# Designing a nanobody against a Zn-ribbon domain-containing OB-fold protein

The surface this nanobody covers is a patch of strands and loops on a Zn-ribbon domain-containing OB-fold protein from Bacillales. It includes a short loop in a cysteine-rich stretch and, nearby, a group of nonpolar side chains bordered by glutamates. All structures and effects on binding described here are computed estimates that have not been tested by experiment.

Target sequence: MSEIIARPFPVINQFYAPYYRGLKERKILIQCCTACGHIQWPPRDLCFECHANQLSWTEVPQVGKIYTYSVYYRAFHPWFKQHLPMAAVVADLGEGVRILGNFLGNVEEIVCEKEVKAVFEDVNDEITLLHWEKA

Starting nanobody sequence: QVQLQESGGGLVQPGGSLRLSCAASGSISDVELMGWYRQAPGKQREPVAISAIGVSPYYAEPVKGRFTISRDNAQNKVYLQMNSLKPEDTAVYYCWLREKLVLERSWGQGTQVTVSS

In silico complex, binder last:
Amino acid sequence: MSEIIARPFPVINQFYAPYYRGLKERKILIQCCTACGHIQWPPRDLCFECHANQLSWTEVPQVGKIYTYSVYYRAFHPWFKQHLPMAAVVADLGEGVRILGNFLGNVEEIVCEKEVKAVFEDVNDEITLLHWEKA
Amino acid sequence: QVQLQESGGGLVQPGGSLRLSCAASGSISDVELMGWYRQAPGKQREPVAISAIGVSPYYAEPVKGRFTISRDNAQNKVYLQMNSLKPEDTAVYYCWLREKLVLERSWGQGTQVTVSS
Repeated sequence: MSEIIARPFPVINQFYAPYYRGLKERKILIQCCTACGHIQWPPRDLCFECHANQLSWTEVPQVGKIYTYSVYYRAFHPWFKQHLPMAAVVADLGEGVRILGNFLGNVEEIVCEKEVKAVFEDVNDEITLLHWEKA
Repeated sequence: QVQLQESGGGLVQPGGSLRLSCAASGSISDVELMGWYRQAPGKQREPVAISAIGVSPYYAEPVKGRFTISRDNAQNKVYLQMNSLKPEDTAVYYCWLREKLVLERSWGQGTQVTVSS
């Protein structure tokens, strides 16, 4: 009797909740400090630049350049075994905003500075994930 | 491309007032934030005031109660009324804005404010 292996997905804490709500709407939302104008990722409770707690959320472009990546040949969870090799890409959107997502496509095409665009995957009724693909 | 031009700087005695203006021109989409930074000699650039649509303005602690930011959303202009000026307010004042869906801020070239006897 085979065991059904469920797909894992992220645990969404209070700081990330608006980001994931944005993904469901096909938007990338990041924090913006309304005390100094700094934009930041990852989300936190204070501005990285001026340490104020006046943080709002702003929509950003869905394109970037590959900053760094990792290709992995072993699954970190059994569900991913049939998807190997896989790659994670950190896309640089500018202004210090660098966002992690899986790369969709041939991992041998991954080159730093290559342009990528966002892809949104609904993994269930509640969660949408951000991926990157060749632009 | 957005171009910003500040005006209204100058020399003023302590306790005096100045009104800075900033006009945006060029190809401008929705402006999300407009504000003012300043840079005193030998210091890092620091925020002064920020205006966002639908939100009360923010003021840096040293200028609260003395400076007032306002904006003309239809004209994409921002103003800074500076009252009760102190020598510590001496700096180059930079206007800036950020358009919706644009990460990089647009900056003006700055206008000198000097508060001196």

Residues are numbered sequentially along each chain, without an antibody numbering scheme. Each mutant is made from, and compared with, the working design, meaning the best design so far. At first this is the starting nanobody.

Mutant 1. With Leu103 changed to Ala and Glu104 to Ile in CDR3, the binder is predicted to fall far short of the working design. Leu103 nestles among target Ile39, Val60, Pro61, Leu93, Gly94, Glu95 and Val97, a patch that the small alanine only grazes. Ile104 lies against target Gly94 and Glu95 and removes a negative charge from beside that glutamate. Elsewhere, binder Arg105 gains a backbone hydrogen bond to target Glu95, and binder Leu101 loses target Val60. Lost nonpolar packing is a plausible cause, although the two changes are not separated.

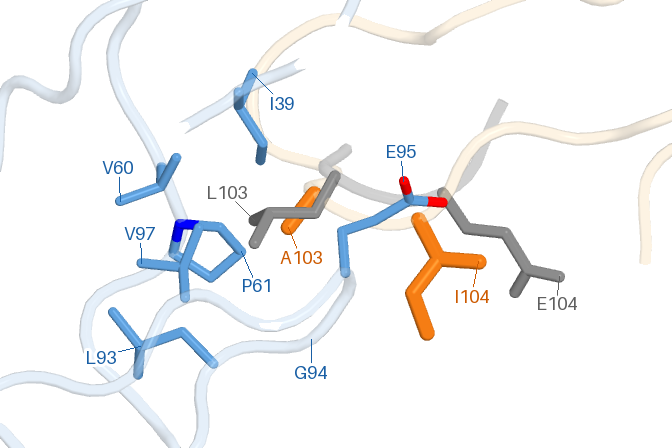
Leu103 to Ala and Glu104 to Ile near target Ile39, Pro61, Leu93 and Glu95, with old side chains in gray, new ones in orange and target residues in blue. These views use one predicted model apiece and draw its polar contacts as dashes; the description keeps to bonds found in a majority of the models.

Mutant 2. Following the change of Met34 to Asp, the target is expected to be bound about as well as by the working design. Neither side chain at this CDR1 position keeps a contact with the target, which may explain why so different a residue matters so little. Met34 stays.

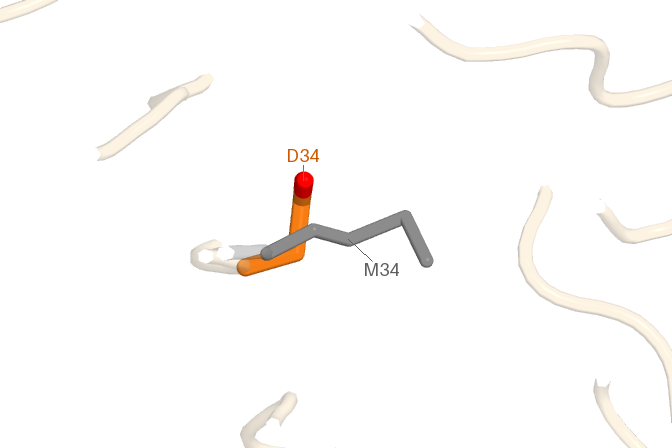
Met34 to Asp in the binder, with no target residue close enough to be drawn.

Mutant 3. The prediction for Leu103 to Lys is greatly impaired binding. The mutant cannot be placed reliably on the target, so its contacts are unknown. Leucine sits among target Ile39, Val60, Pro61 and Leu93, and burying a charged amino group in such nonpolar surroundings is probably costly, even with target Glu95 nearby.

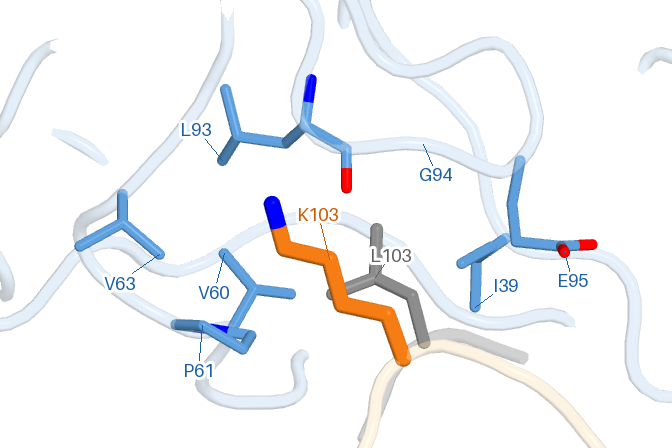
Leu103 to Lys, laid onto the working design's pose, with target Ile39, Val60, Pro61, Leu93 and Glu95.

Mutant 4. With Arg98 and Leu103 both changed to Val, the binder is computed to underperform the working design by a wide margin. In CDR3, Arg98 donates a hydrogen bond to the backbone of target Gly37, while Leu103 reaches into the nonpolar patch. No dependable structure emerges for the mutant complex. A valine side chain cannot form that bond and is shorter than leucine, so either change, or both, could be responsible.

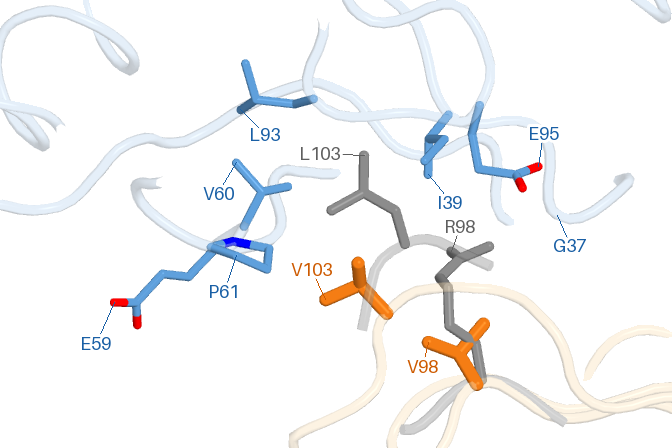
Arg98 to Val and Leu103 to Val, laid onto the working design's pose, with target Gly37, Ile39, Val60, Pro61 and Leu93.

Mutant 5. After Leu101 is changed to Arg, the target is predicted to be bound far worse than by the working design. This CDR3 leucine rests against target Glu59 and Val60. Arginine keeps the contact with Glu59 and forms a salt bridge to it, but loses Val60. The ion pair apparently fails to repay the lost nonpolar contact, perhaps because both charged groups are already well served by water.

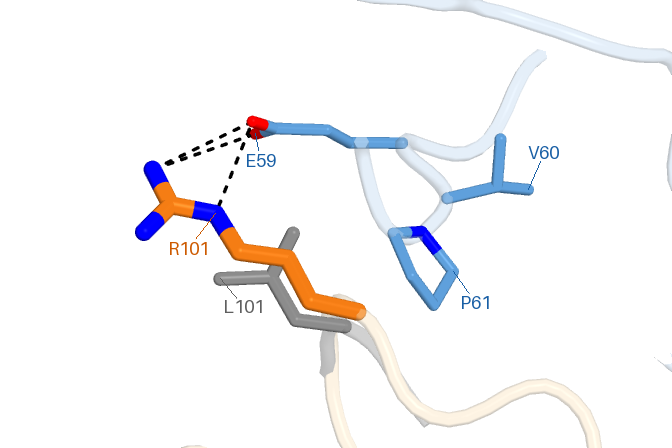
Leu101 to Arg beside target Glu59, Val60 and Pro61.

Mutant 6. Modelling Arg105 to Gln gives severely impaired binding. Arg105, in CDR3, forms a hydrogen bond to the backbone of target Cys36 and lies against Gly37. With glutamine, the binder's position on the target is uncertain. Glutamine can also donate hydrogen bonds, so the result suggests that arginine's reach or charge matters here.

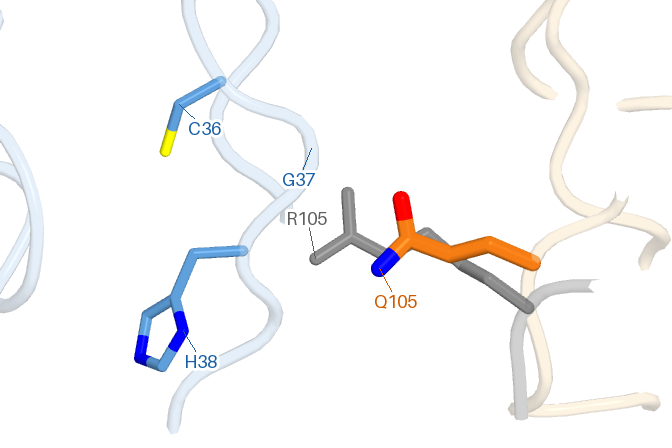
Arg105 to Gln beside target Cys36, Gly37 and His38.

Mutant 7. With Arg98 changed to Leu, the binder is predicted to perform much like the working design. The hydrogen bond to target Gly37 gives way to packing against Ile39, and other contacts shift. Binder Leu33 settles against target Cys32, binder Lys100 forms a salt bridge with target Glu59, and binder Arg105 bonds to the Gly37 backbone. Binder Glu104 is no longer close to the like charge of target Glu95, but binder Leu101 loses target Glu59 and Val60. Gains and losses seem to cancel, and Arg98 is retained.

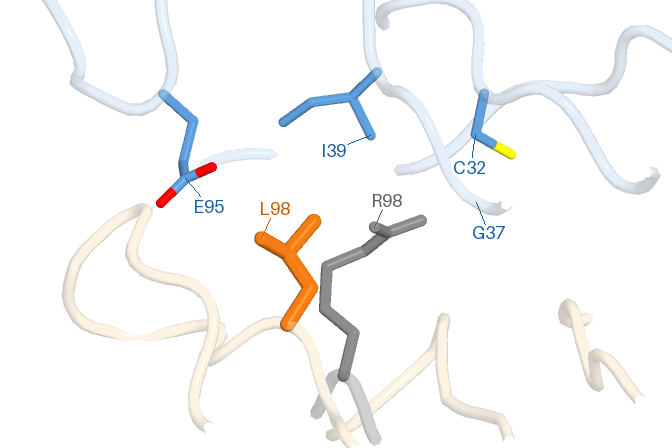
Arg98 to Leu with target Cys32, Gly37, Ile39 and Glu95.

Mutant 8. Following the change of Tyr58 to Trp in CDR2, the target is expected to be bound worse than by the working design. Tyrosine lies against target Ala35 and Gln54. Tryptophan keeps the Ala35 contact and exchanges packing against Gln54 for a hydrogen bond. The larger ring may fit less comfortably, though the contacts alone do not explain the loss.

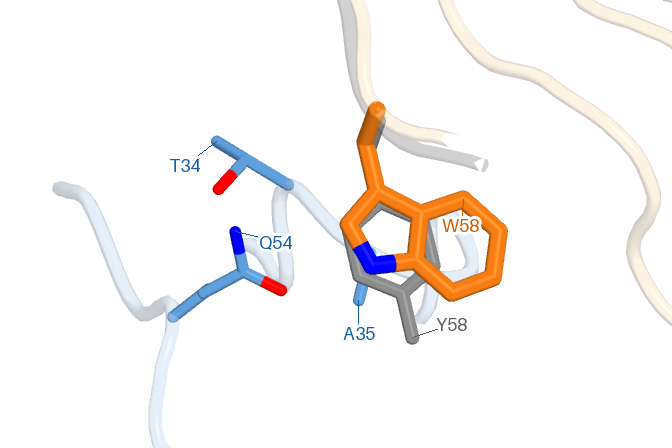
Tyr58 to Trp beside target Thr34, Ala35 and Gln54.

Mutant 9. The prediction for Leu101 to Arg together with Leu103 to Asn is much weaker binding. The two leucines cover target Glu59, Val60 and the adjoining nonpolar patch, and with both made polar, no trustworthy arrangement of the complex is found. Arg101 is already damaging alone in mutant 5, so the share due to Asn103 cannot be judged.

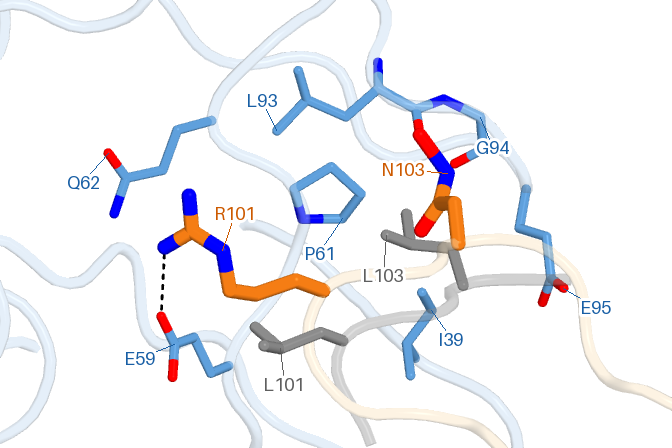
Leu101 to Arg and Leu103 to Asn with target Ile39, Glu59, Pro61, Leu93 and Glu95.

Mutant 10. With Ile50 changed to Phe, the binder is computed to do far worse than the working design. This CDR2 isoleucine fits against the target loop at Thr34, Ala35 and Cys36. The mutant's placement is too uncertain to assign contacts. Both residues are nonpolar, so shape is the likely difficulty: the rigid ring may need more room than the loop allows.

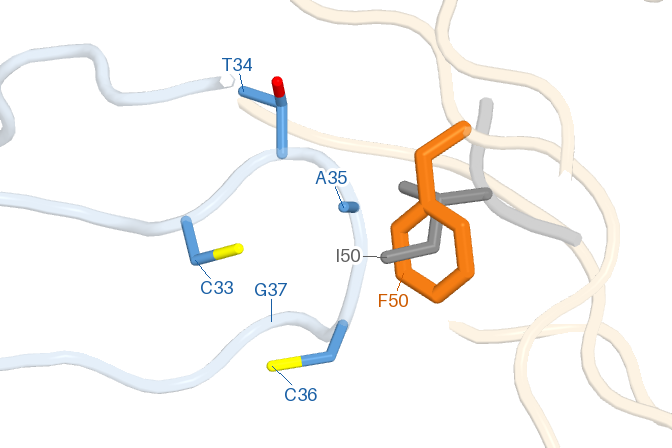
Ile50 to Phe beside the target segment from Cys33 to Gly37.

Mutant 11. Once Leu33 is changed to Met, the target is predicted to be bound better than by the working design. Leucine at this CDR1 position only brushes target Cys32, whereas methionine makes firm contact with both Cys32 and Thr34. Its longer, flexible side chain probably reaches a surface that branched leucine cannot. This mutant becomes the working design.

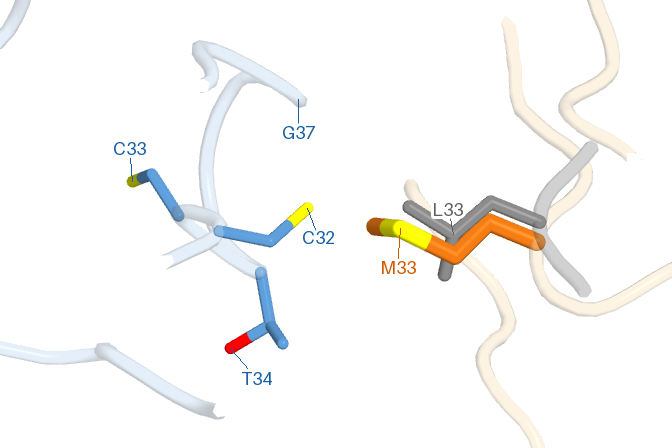
Leu33 to Met beside target Cys32, Cys33, Thr34 and Gly37.

Mutant 12. Modelling Met33 to Tyr gives essentially unaltered binding. Tyrosine keeps the contact with target Cys32, trades Thr34 for Thr58 and adds a hydrogen bond to Ser56. The position seems to accept quite different side chains that reach far enough to lie against Cys32. Met33 is kept.

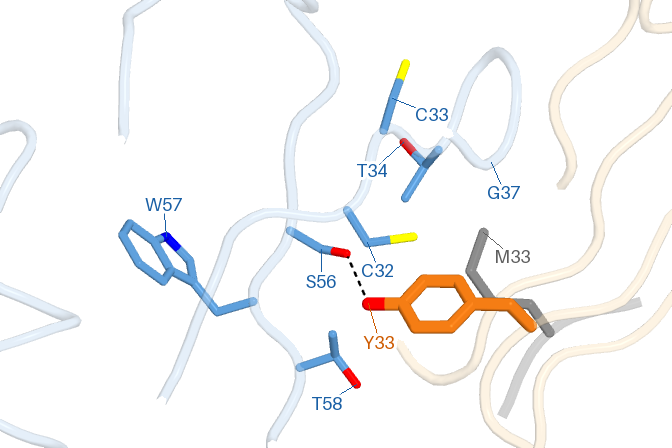
Met33 to Tyr with target Cys32, Thr34, Ser56 and Thr58.

Mutant 13. With Glu32 changed to Gln and Leu101 to Arg, the binder is predicted to underperform the working design badly. Binder Glu32, in CDR1, forms a hydrogen bond to target Thr58, and Leu101 covers the neighbouring target Glu59 and Val60. The mutant yields no reliable model of the complex. Since Arg101 alone causes a large loss in mutant 5, this result does not show whether Gln32 is tolerated.

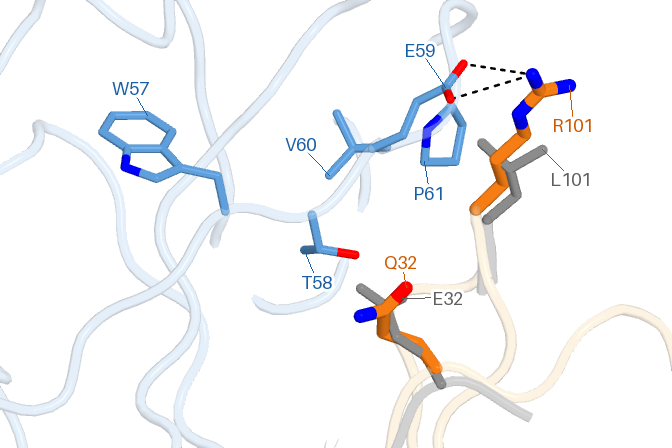
Glu32 to Gln and Leu101 to Arg along the target segment from Trp57 to Pro61.

Mutant 14. Following the change of Arg98 to Leu, now alongside Met33, the target is expected to be bound worse than by the working design. Here Arg98 both bonds to the backbone of target Gly37 and lies against Ile39, and leucine keeps only the latter contact. Binder Met33 gains contact with Gly37, and binder Leu101 forms a backbone-to-backbone hydrogen bond with target Glu59, apparently without making up the loss. In mutant 7 the Ile39 contact is a gain, whereas here arginine already supplies it, which may explain why one change fares differently in two backgrounds.

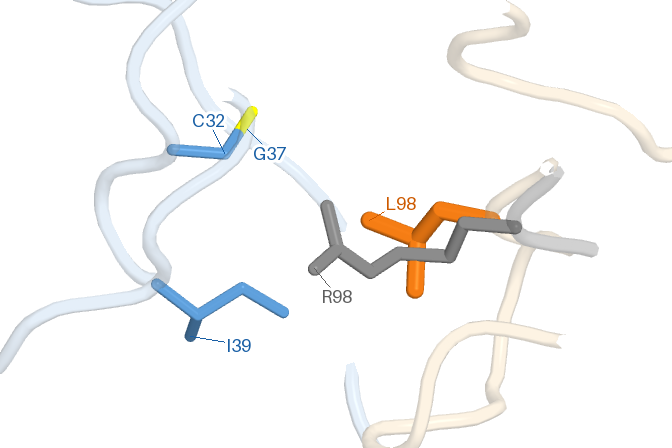
Arg98 to Leu beside target Cys32, Gly37 and Ile39.

Mutant 15. The prediction for Tyr58 to His together with Glu104 to Arg is improved binding. Histidine keeps the contacts with target Ala35 and Gln54 and adds Thr34. Arg104 lies against target Glu95, as the glutamate does, but replaces a close pair of like charges with a salt bridge. Both changes make chemical sense, and neither is tested alone, so the gain belongs to the pair. Both enter the working design.

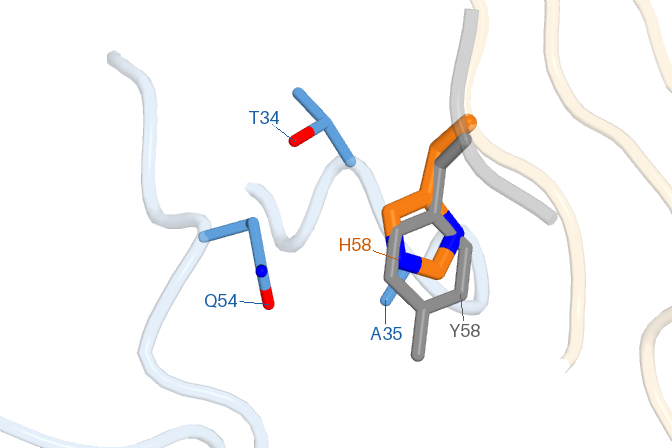
Tyr58 to His beside target Thr34, Ala35 and Gln54.

Mutant 16. With Val55 changed to Leu in CDR2, the binder is computed to perform about as well as the working design. Valine rests against target Thr34, while leucine, despite its extra length, only skims it. This contact appears to contribute little, and Val55 stays.

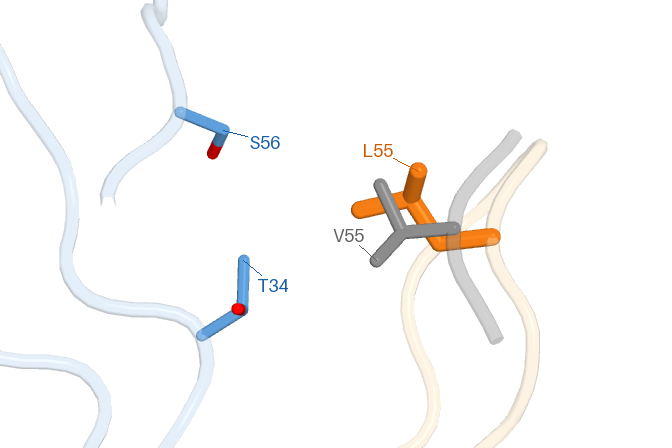
Val55 to Leu near target Thr34 and Ser56.

The best design overall is mutant 15, which carries Leu33 to Met, Tyr58 to His and Glu104 to Arg. It is predicted to bind better than the starting nanobody, and its interface is modelled with confidence.

Final nanobody sequence: QVQLQESGGGLVQPGGSLRLSCAASGSISDVEMMGWYRQAPGKQREPVAISAIGVSPHYAEPVKGRFTISRDNAQNKVYLQMNSLKPEDTAVYYCWLREKLVLRRSWGQGTQVTVSS

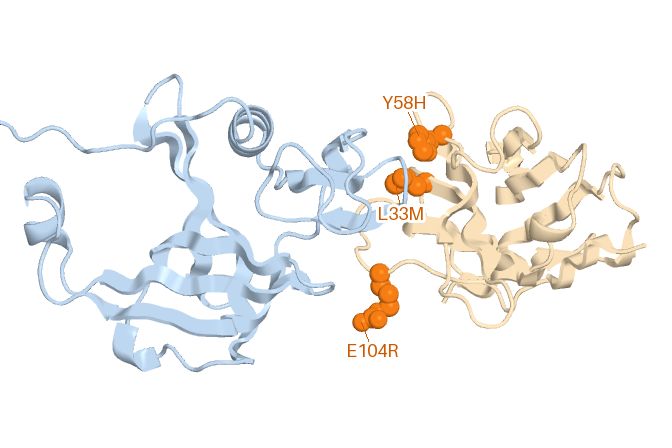
The whole final complex, with the target in pale blue, the binder in pale orange and the changed side chains Met33, His58 and Arg104 as orange spheres.

The predictions favor a binder that covers the target's nonpolar patch while holding the backbone at target Cys36 and Gly37. In CDR3, this means leucines at 101 and 103 for packing and arginines at 98 and 105 for hydrogen bonds, although the value of Arg98 depends on the background. Binder Glu32, Tyr37, Pro47 and Trp96 also line the interface, but their individual importance is untested.

Around the target's cysteine-rich stretch, the predictions favor isoleucine at binder position 50 and a side chain with reach, methionine or tyrosine, at 33. They also favor histidine at 58 combined with arginine at 104, opposite target Glu95. The changes to avoid are lysine at 103, glutamine at 105, phenylalanine at 50, tryptophan at 58 and probably any shortening of Leu103. Arginine at 101 is disfavored despite its salt bridge, which suggests that a complementary charge is worth adding only where it leaves the nonpolar packing intact.